# Antibody Fv substitutions against formate dehydrogenase subunit delta

The target was formate dehydrogenase subunit delta from Halomonadaceae.

Target sequence: MALQQDEHLVRMVNQIAANLGGGRDEVQAVESIRNHVEKFWARSMKQRLIASLAKDDNELAPLARLATQQLAERQAQKER

Starting Fv, with heavy (HC) and light (LC) chains each numbered sequentially: VH: QVQLQQSGPELVRPGVSVKISCKGSGHTSKYSAIHWVRQSHVKSLEWIGVILLFVGLTNYNQRFKGKATMTVDKSSSTAYLELARLTSEDSAIYYCSRQDSSYRRRFRYWGQGTTLTVSS VL: DIMLTQSPLSLPVSLGDQASISCRSSQGLQSSSGIYKLEWYLQKPGQSPKLLIYKLSNRVSGVPDRFSGSGSGTDFILKISRVEAEDLGVYYCFQSLSDPYTFGGGTKLEIK

Structure prediction before any mutation:
């Protein structure tokens, strides 16, 4: 069950990336995806998404991956 | 030209701890991950775990929880593997390997290996 | 844990022969998006393992086209169409579909 839920989160952020990434430069697209996740996702969902970077991260679309990596950096800075 | 330089061989008595280093150089993404893999005569290749260099996030093979501790020093691009309460079963060659984050290949670049011998 | 069983354990060949190395997994290795999480490595004596094939059948840049990977479900094969001396060593399959990631036991390609 946990593995299926983590796959679902990856699909969700990939869909967000597909919806927000079109036609813009990469920096703006990645920032939009990251901001959407920061604003609208529960803390536990964000933590599970970030953890996927150390597990099976080859299912993340390129923009979603970059957004998730930035999200992980920002969360690490907040916990200082 | 990515290089991974590991610390030298270790010969130790049972019961002690050792810490192996893996220093990266060359063109690298800050989002790279370092995997640790050991190779023994008995069990061949075993994945120990992975650590993300940029945040220190880890994922361990359950078999090695309590035995292995992975850390990073981001400023020097150096990953560490500490092995506790060593026994002769821990004698092996320990490799670090860097995952290419853009291609998701697990073991793209390898260190030269660090031979650990635990003798009585 | 996903078990990977390689056969044969030792594969003696003459130079120029075709070689086939089998890897069987205890469960399928395809992700929900259809990607096979299977890789092949070669380790020559005294060296670190070297990646040859990823995602079932993709050769790493610089790997000769005499190497090919294939398979489906739980059965996977690495073929070498014309074995050269530089191909000798131990071949390992590897899965990264499920935690913990696991290797096959190895197949030693050696001269008759």

All structures and binding effects described here were computed rather than measured.

## The heavy-chain contact with the target helices

Following HC L57->P/HC R104->G/LC S31->I/LC K37->W, the predicted complex was far less stable than with the starting Fv. No reliable binding mode emerged. HC L57 had rested on target I50 and A54, while LC S31 and K37 had held target E59 through a hydrogen bond and a salt bridge. Losing these interactions together probably mattered, but the individual effects were not separable.

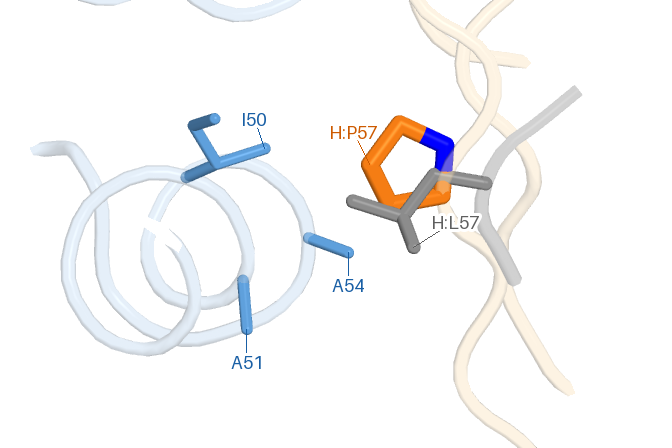
HC L57->P laid onto the earlier pose near target I50, A51 and A54, with the old side chain gray, the new one orange and target residues blue. The close-ups each come from a single predicted structure, whose polar contacts are dashed; the description keeps to bonds found in a majority of the models.

After HC Y31->W/HC V50->D/HC R104->S/LC L97->D, predicted affinity was much lower, and the candidate could not be placed with confidence. HC Y31 had lain against target L66, Q69 and E73. The aspartates replaced nonpolar residues beside target A54 and D56, where a negative charge might have been buried or repelled. The starting Fv remained the current lead.

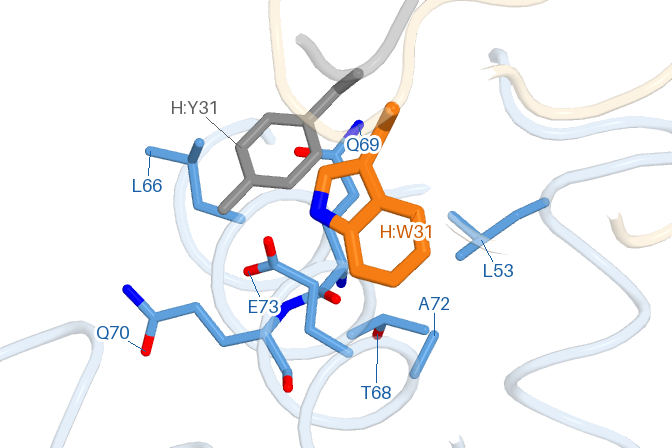
HC Y31->W laid onto the earlier pose, with target L53, L66, Q69 and E73 among the surrounding residues.

Modelled binding for HC Y31->F/HC V50->F/HC L52->V/HC F54->I seemed weaker than for the current lead. HC F31 reached target L53 and A72 but lacked the hydroxyl for bonding to E73. HC F50 spread over target A51, A54 and K55, whereas HC V52 made little contact and HC I54 traded Q69 for A76. The Fv shifted, pulling HC L57 and N59 off target A54, perhaps to accommodate the bulkier HC F50.

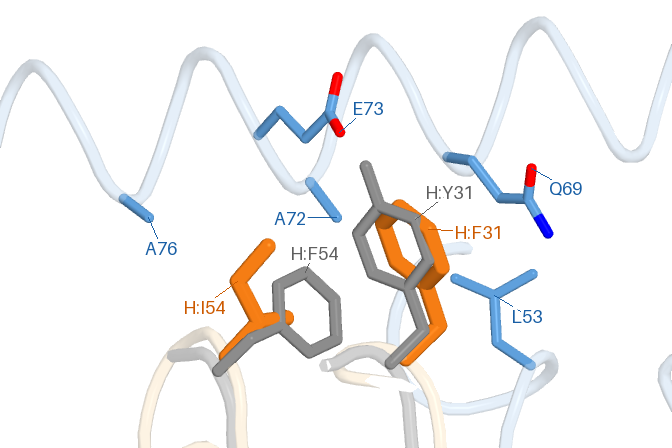
HC Y31->F/HC F54->I near target L53, Q69, A72, E73 and A76, with the old binder laid onto the new pose.

## The acidic loop and its flanking helices

The HC Q99->L/LC S32->L candidate had a higher predicted affinity and became the current lead. HC L99 packed against target D56, where glutamine had made no lasting contact. LC L32 lay against target E7 and bonded to it through its own backbone, where serine had only grazed the helix.

The Fv also repositioned. HC Y31 lost its hydrogen bond to target E73, but target D56 gained a hydrogen bond from HC H35 and a salt bridge from HC R108, and LC I35 met target E59. The leucines may jointly have seated the antibody where its polar groups could better engage the acidic loop.

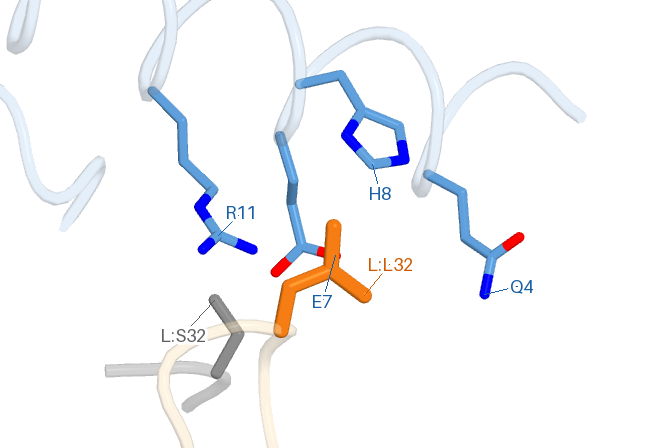
LC S32->L beside target Q4, E7, H8 and R11.

Tested in silico, HC Y31->W/HC L52->V/LC S96->N/LC L97->Y looked like an improvement and was carried forward. HC Y31 had by then contacted only target Q69, whereas the broader tryptophan ring covered L53, Q69, A72 and E73. HC V52 kept target A54, LC Y97 kept L3, and LC N96 withdrew from D56. The added coverage was a plausible cause, although it was not isolated. Both HC substitutions had appeared in rejected candidates, showing how little a combined result revealed about each member.

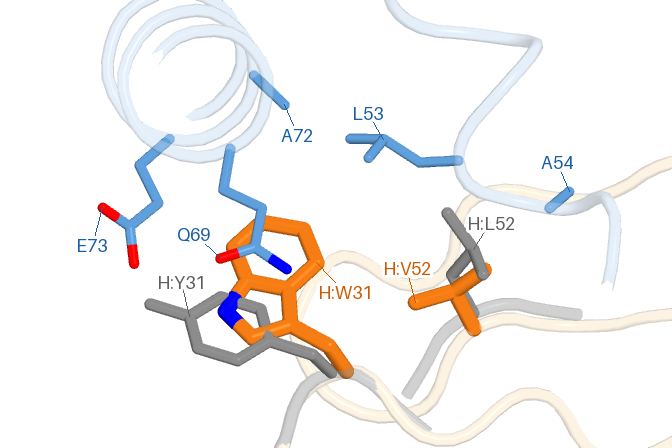
HC Y31->W/HC L52->V with target L53, A54, Q69, A72 and E73.

The HC V55->S/HC L57->V/LC S33->T/LC I35->V combination sharply decreased predicted affinity. HC L57 had spanned target I50, A51 and A54, but valine reached only A51, and HC S55 gave up a marginal contact with A76. LC T33 preserved the hydrogen bond to target E59, while LC V35 nearly lost touch with it. The shorter side chains probably left gaps on both sides of the interface.

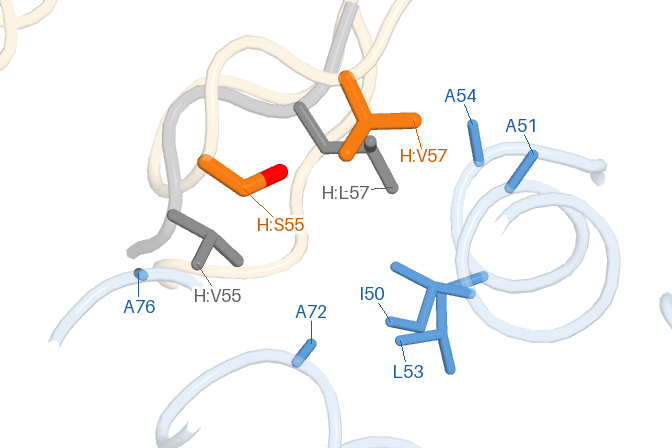
HC L57->V/HC V55->S near target I50, A51, L53, A54, A72 and A76.

Following HC W31->I/LC S33->T, the modelled complex was much less stable. HC I31 contacted target R65 and Q69, abandoning L53, A72 and E73. Since LC T33 still bonded to target E59, loss of the wide aromatic surface was the likelier explanation, though the threonine could not be excluded.

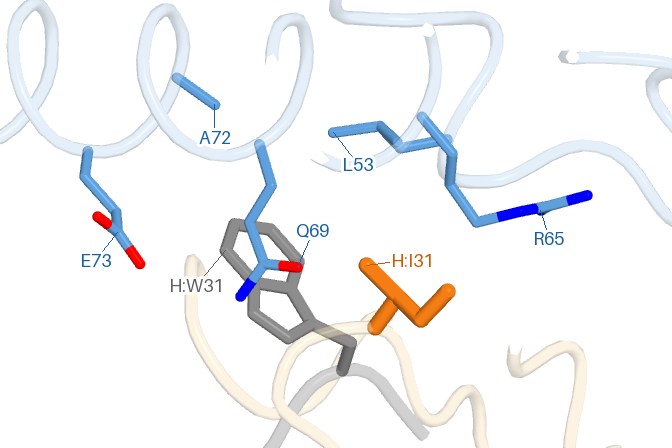
HC W31->I with target L53, R65, Q69, A72 and E73.

After HC L99->A alone, computed affinity was far lower. Alanine scarcely reached target D56, and the salt bridge from HC R108 to that residue disappeared. New contacts elsewhere did not compensate. Although it faced an acid, the leucine apparently supplied bulk that held D56 among its polar partners.

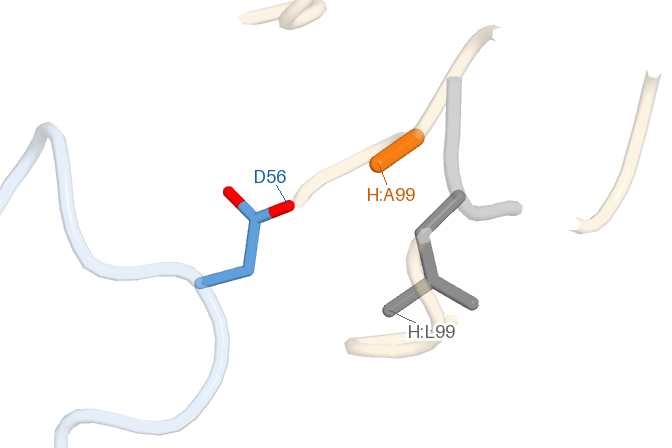
HC L99->A beside target D56.

Predicted binding for HC F54->H/HC L57->G/LC Y97->G/LC S98->N was far weaker than for the current lead. HC H54 lost target E73, HC G57 lost I50, A51 and A54, and LC G97 lost L3, which LC N98 only brushed. Removing so much nonpolar contact probably explained the decline, and the glycines may also have loosened their loops.

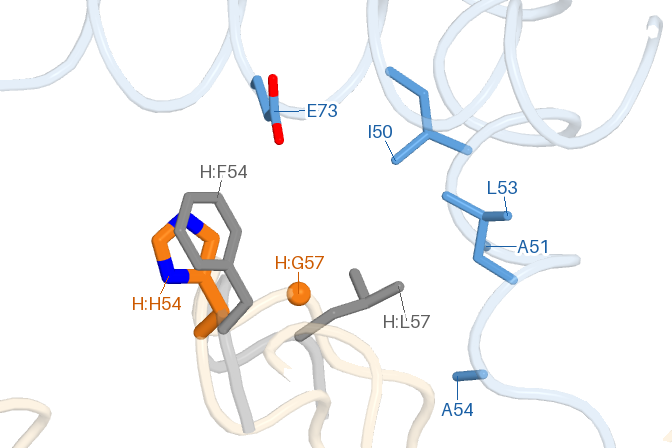
HC L57->G/HC F54->H with target I50, A51, L53, A54 and E73.

## CDR-L1 and the pocket around target D56

The HC L99->P/LC L32->R/LC K37->I/LC Y101->I candidate had a much lower predicted affinity. It yielded no dependable pose, so any explanation rested on the former contacts. The substitutions removed the leucine against target D56 and the lysine that paired with E59 and bonded to the D57 backbone. They also put a positive charge where LC L32 had lain against target E7, H8 and R11, possibly too near that arginine.

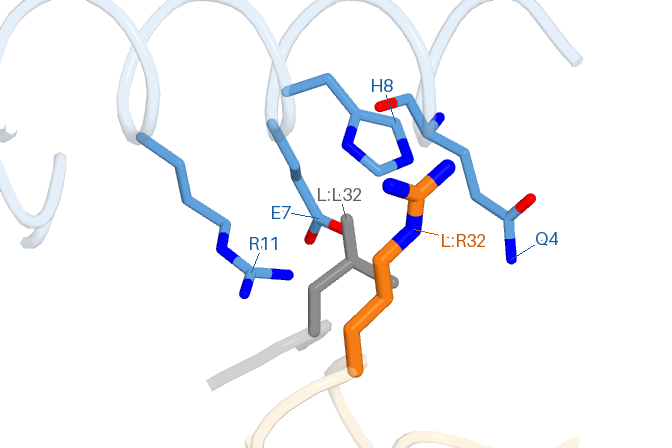
LC L32->R laid onto the earlier pose beside target Q4, E7, H8 and R11.

In silico, HC A33->S looked roughly neutral and was not retained. Alanine had only skimmed target A54 and D56, and serine formed no persistent contact. Target D56 gained a salt bridge from HC R106 and a hydrogen bond from LC N96, but also came close to the like-charged LC E39. These effects may have cancelled.

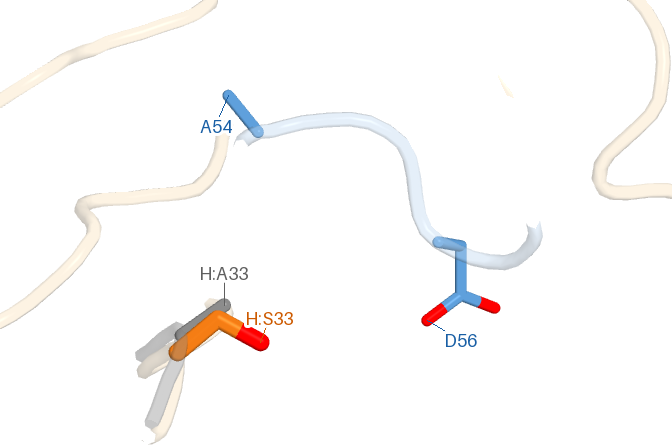
HC A33->S near target A54 and D56.

The LC S31->G substitution decreased predicted affinity. Glycine could not supply the side-chain hydrogen bond to target E59. Neighbouring LC L32 picked up target V10 and E59 but left H8, and LC I35 lost E59. The serine hydroxyl thus appeared both to bind the carboxylate and to help position CDR-L1.

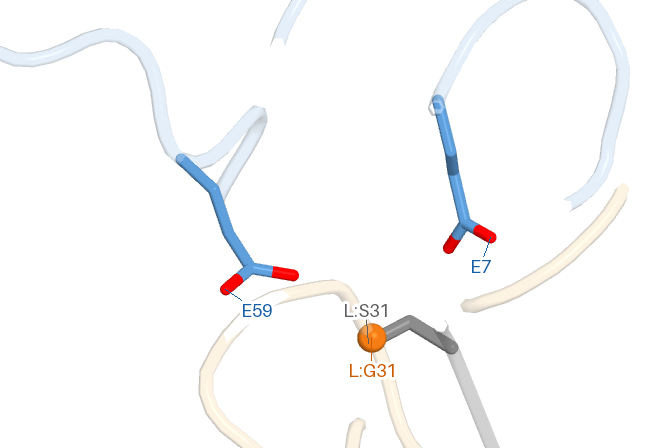
LC S31->G with target E7 and E59.

Following LC I35->Y/LC K37->N, the computed complex was less stable. LC Y35 stayed against target E59 and took over the lysine's hydrogen bond to the D57 backbone. LC N37, however, was short and neutral and only grazed target K55. The new hydrogen bond presumably could not make up for the lost salt bridge to E59.

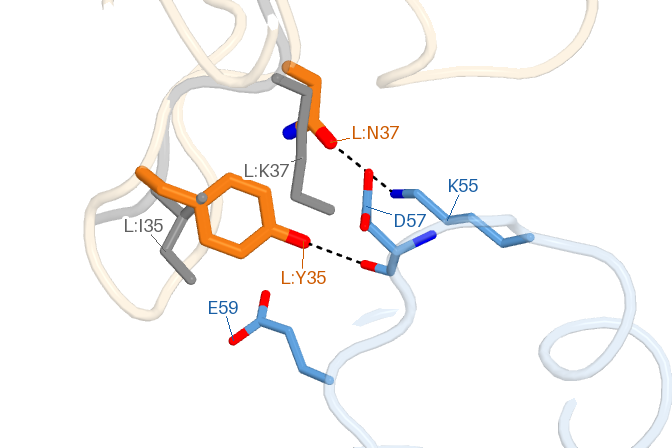
LC I35->Y/LC K37->N with target K55, D57 and E59.

After HC L99->E/LC I35->S, predicted affinity was far lower, and no trustworthy complex was obtained. Glutamate would have brought a carboxylate up to target D56, while serine removed the bulk that had rested on E59. Repulsion and poorer packing were both plausible.

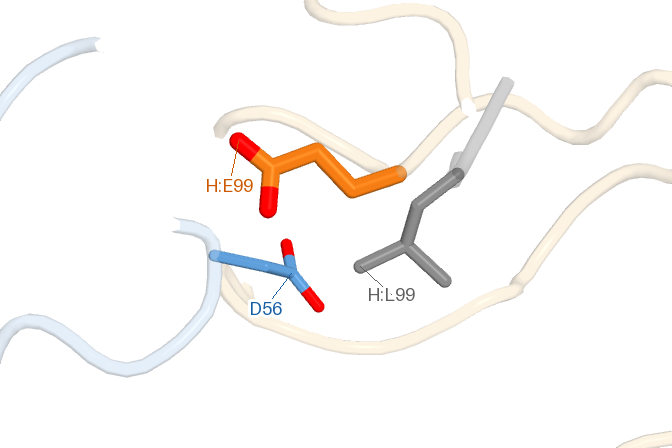
HC L99->E near target D56.

Modelled binding for HC L99->S/LC Y101->P also seemed far weaker than for the current lead, again without a well-defined pose. Serine, like alanine, was probably too small to replace leucine against target D56. LC Y101 had been only lightly in contact with target K55, but proline might have distorted CDR-L3.

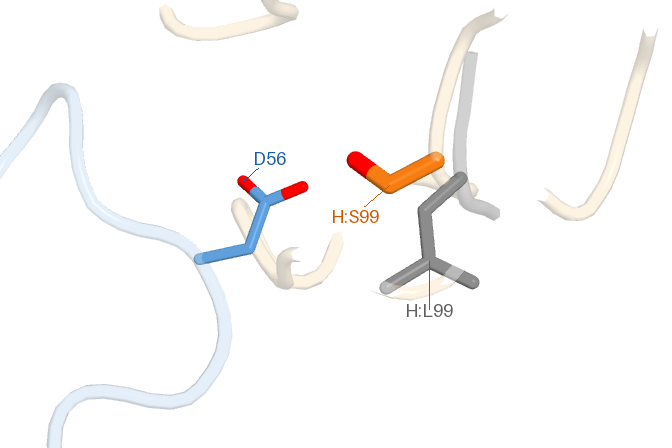
HC L99->S near target D56.

The HC A33->Q candidate showed a higher predicted affinity and became the current lead. Glutamine hydrogen-bonded to the backbone of target L53 and K55, apparently crossing a gap that alanine and serine were too short to span. HC V50 packed against target A54, HC Y103 met P62, and HC R106 exchanged its salt bridge to D57 for a bond to the D56 backbone. The gain came despite loss of the hydrogen bond between HC H35 and target D56.

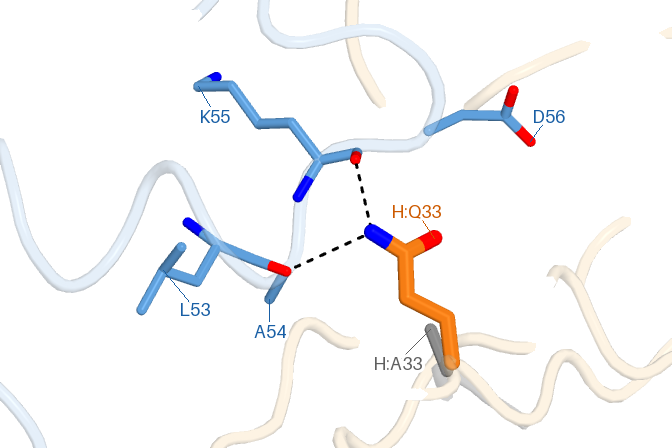
HC A33->Q with target L53, A54, K55 and D56.

Evaluated in silico, LC K37->D looked like a large step down. In the current lead, the lysine formed salt bridges with target D57 and E59 and bonded to the D57 backbone. Aspartate put a like charge beside those acids, and a new salt bridge from LC K55 to target D57 did not offset the change. This single substitution supported a need for positive charge at LC 37.

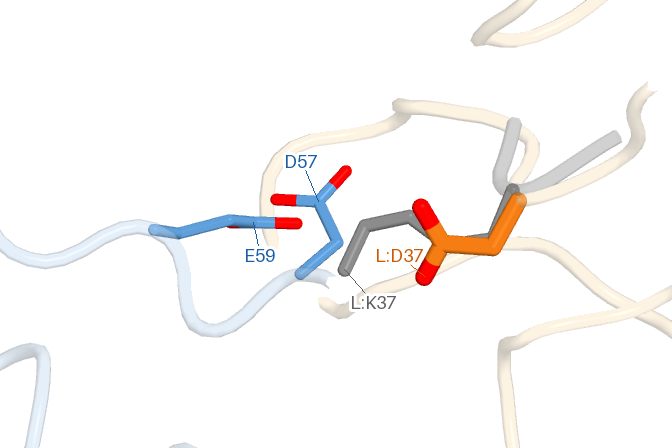
LC K37->D beside target D57 and E59.

## The resulting interface

The best design was the HC A33->Q candidate, which had a confidently modelled interface and was predicted to bind far better than the starting Fv. In all, it carried HC Y31->W/HC A33->Q/HC L52->V/HC Q99->L/LC S32->L/LC S96->N/LC L97->Y.

Its sequence was: VH: QVQLQQSGPELVRPGVSVKISCKGSGHTSKWSQIHWVRQSHVKSLEWIGVIVLFVGLTNYNQRFKGKATMTVDKSSSTAYLELARLTSEDSAIYYCSRLDSSYRRRFRYWGQGTTLTVSS VL: DIMLTQSPLSLPVSLGDQASISCRSSQGLQSLSGIYKLEWYLQKPGQSPKLLIYKLSNRVSGVPDRFSGSGSGTDFILKISRVEAEDLGVYYCFQNYSDPYTFGGGTKLEIK

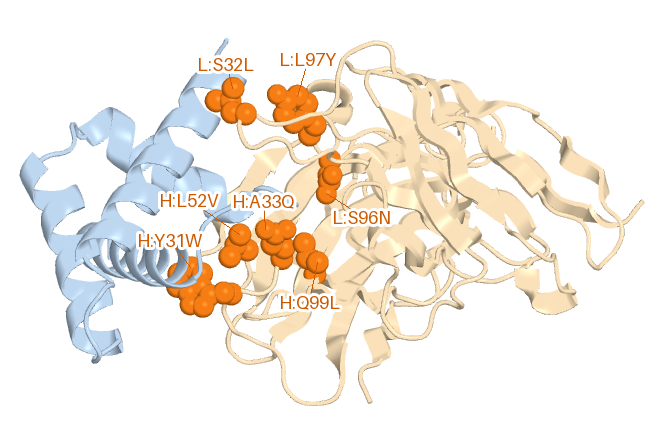
The whole final complex, with the target pale blue, the binder pale orange and side chains differing from the start shown as orange spheres.

At the target's acidic loop, the predictions favored positive charges and hydrogen-bond donors backed by close packing. Target D56 was best served by leucine at HC 99, with HC R106 and R108 supplying countercharge. Target D57 and E59 called for lysine at LC 37, and E59 also for the hydroxyl of LC S31. At HC 33, the favored residue was glutamine, long enough to bond to the backbone of target L53 and K55.

On the helices, the preferred designs used large, mostly nonpolar side chains: HC W31 across target L53, Q69, A72 and E73, HC L57 over I50, A51 and A54, LC L32 against E7 and H8, and LC Y97 against L3 and E7. Support for these came from combined substitutions and was less direct. The predictions argued against placing acids beside the target loop, removing the LC S31 hydroxyl, and shrinking the packing residues, most clearly HC L99.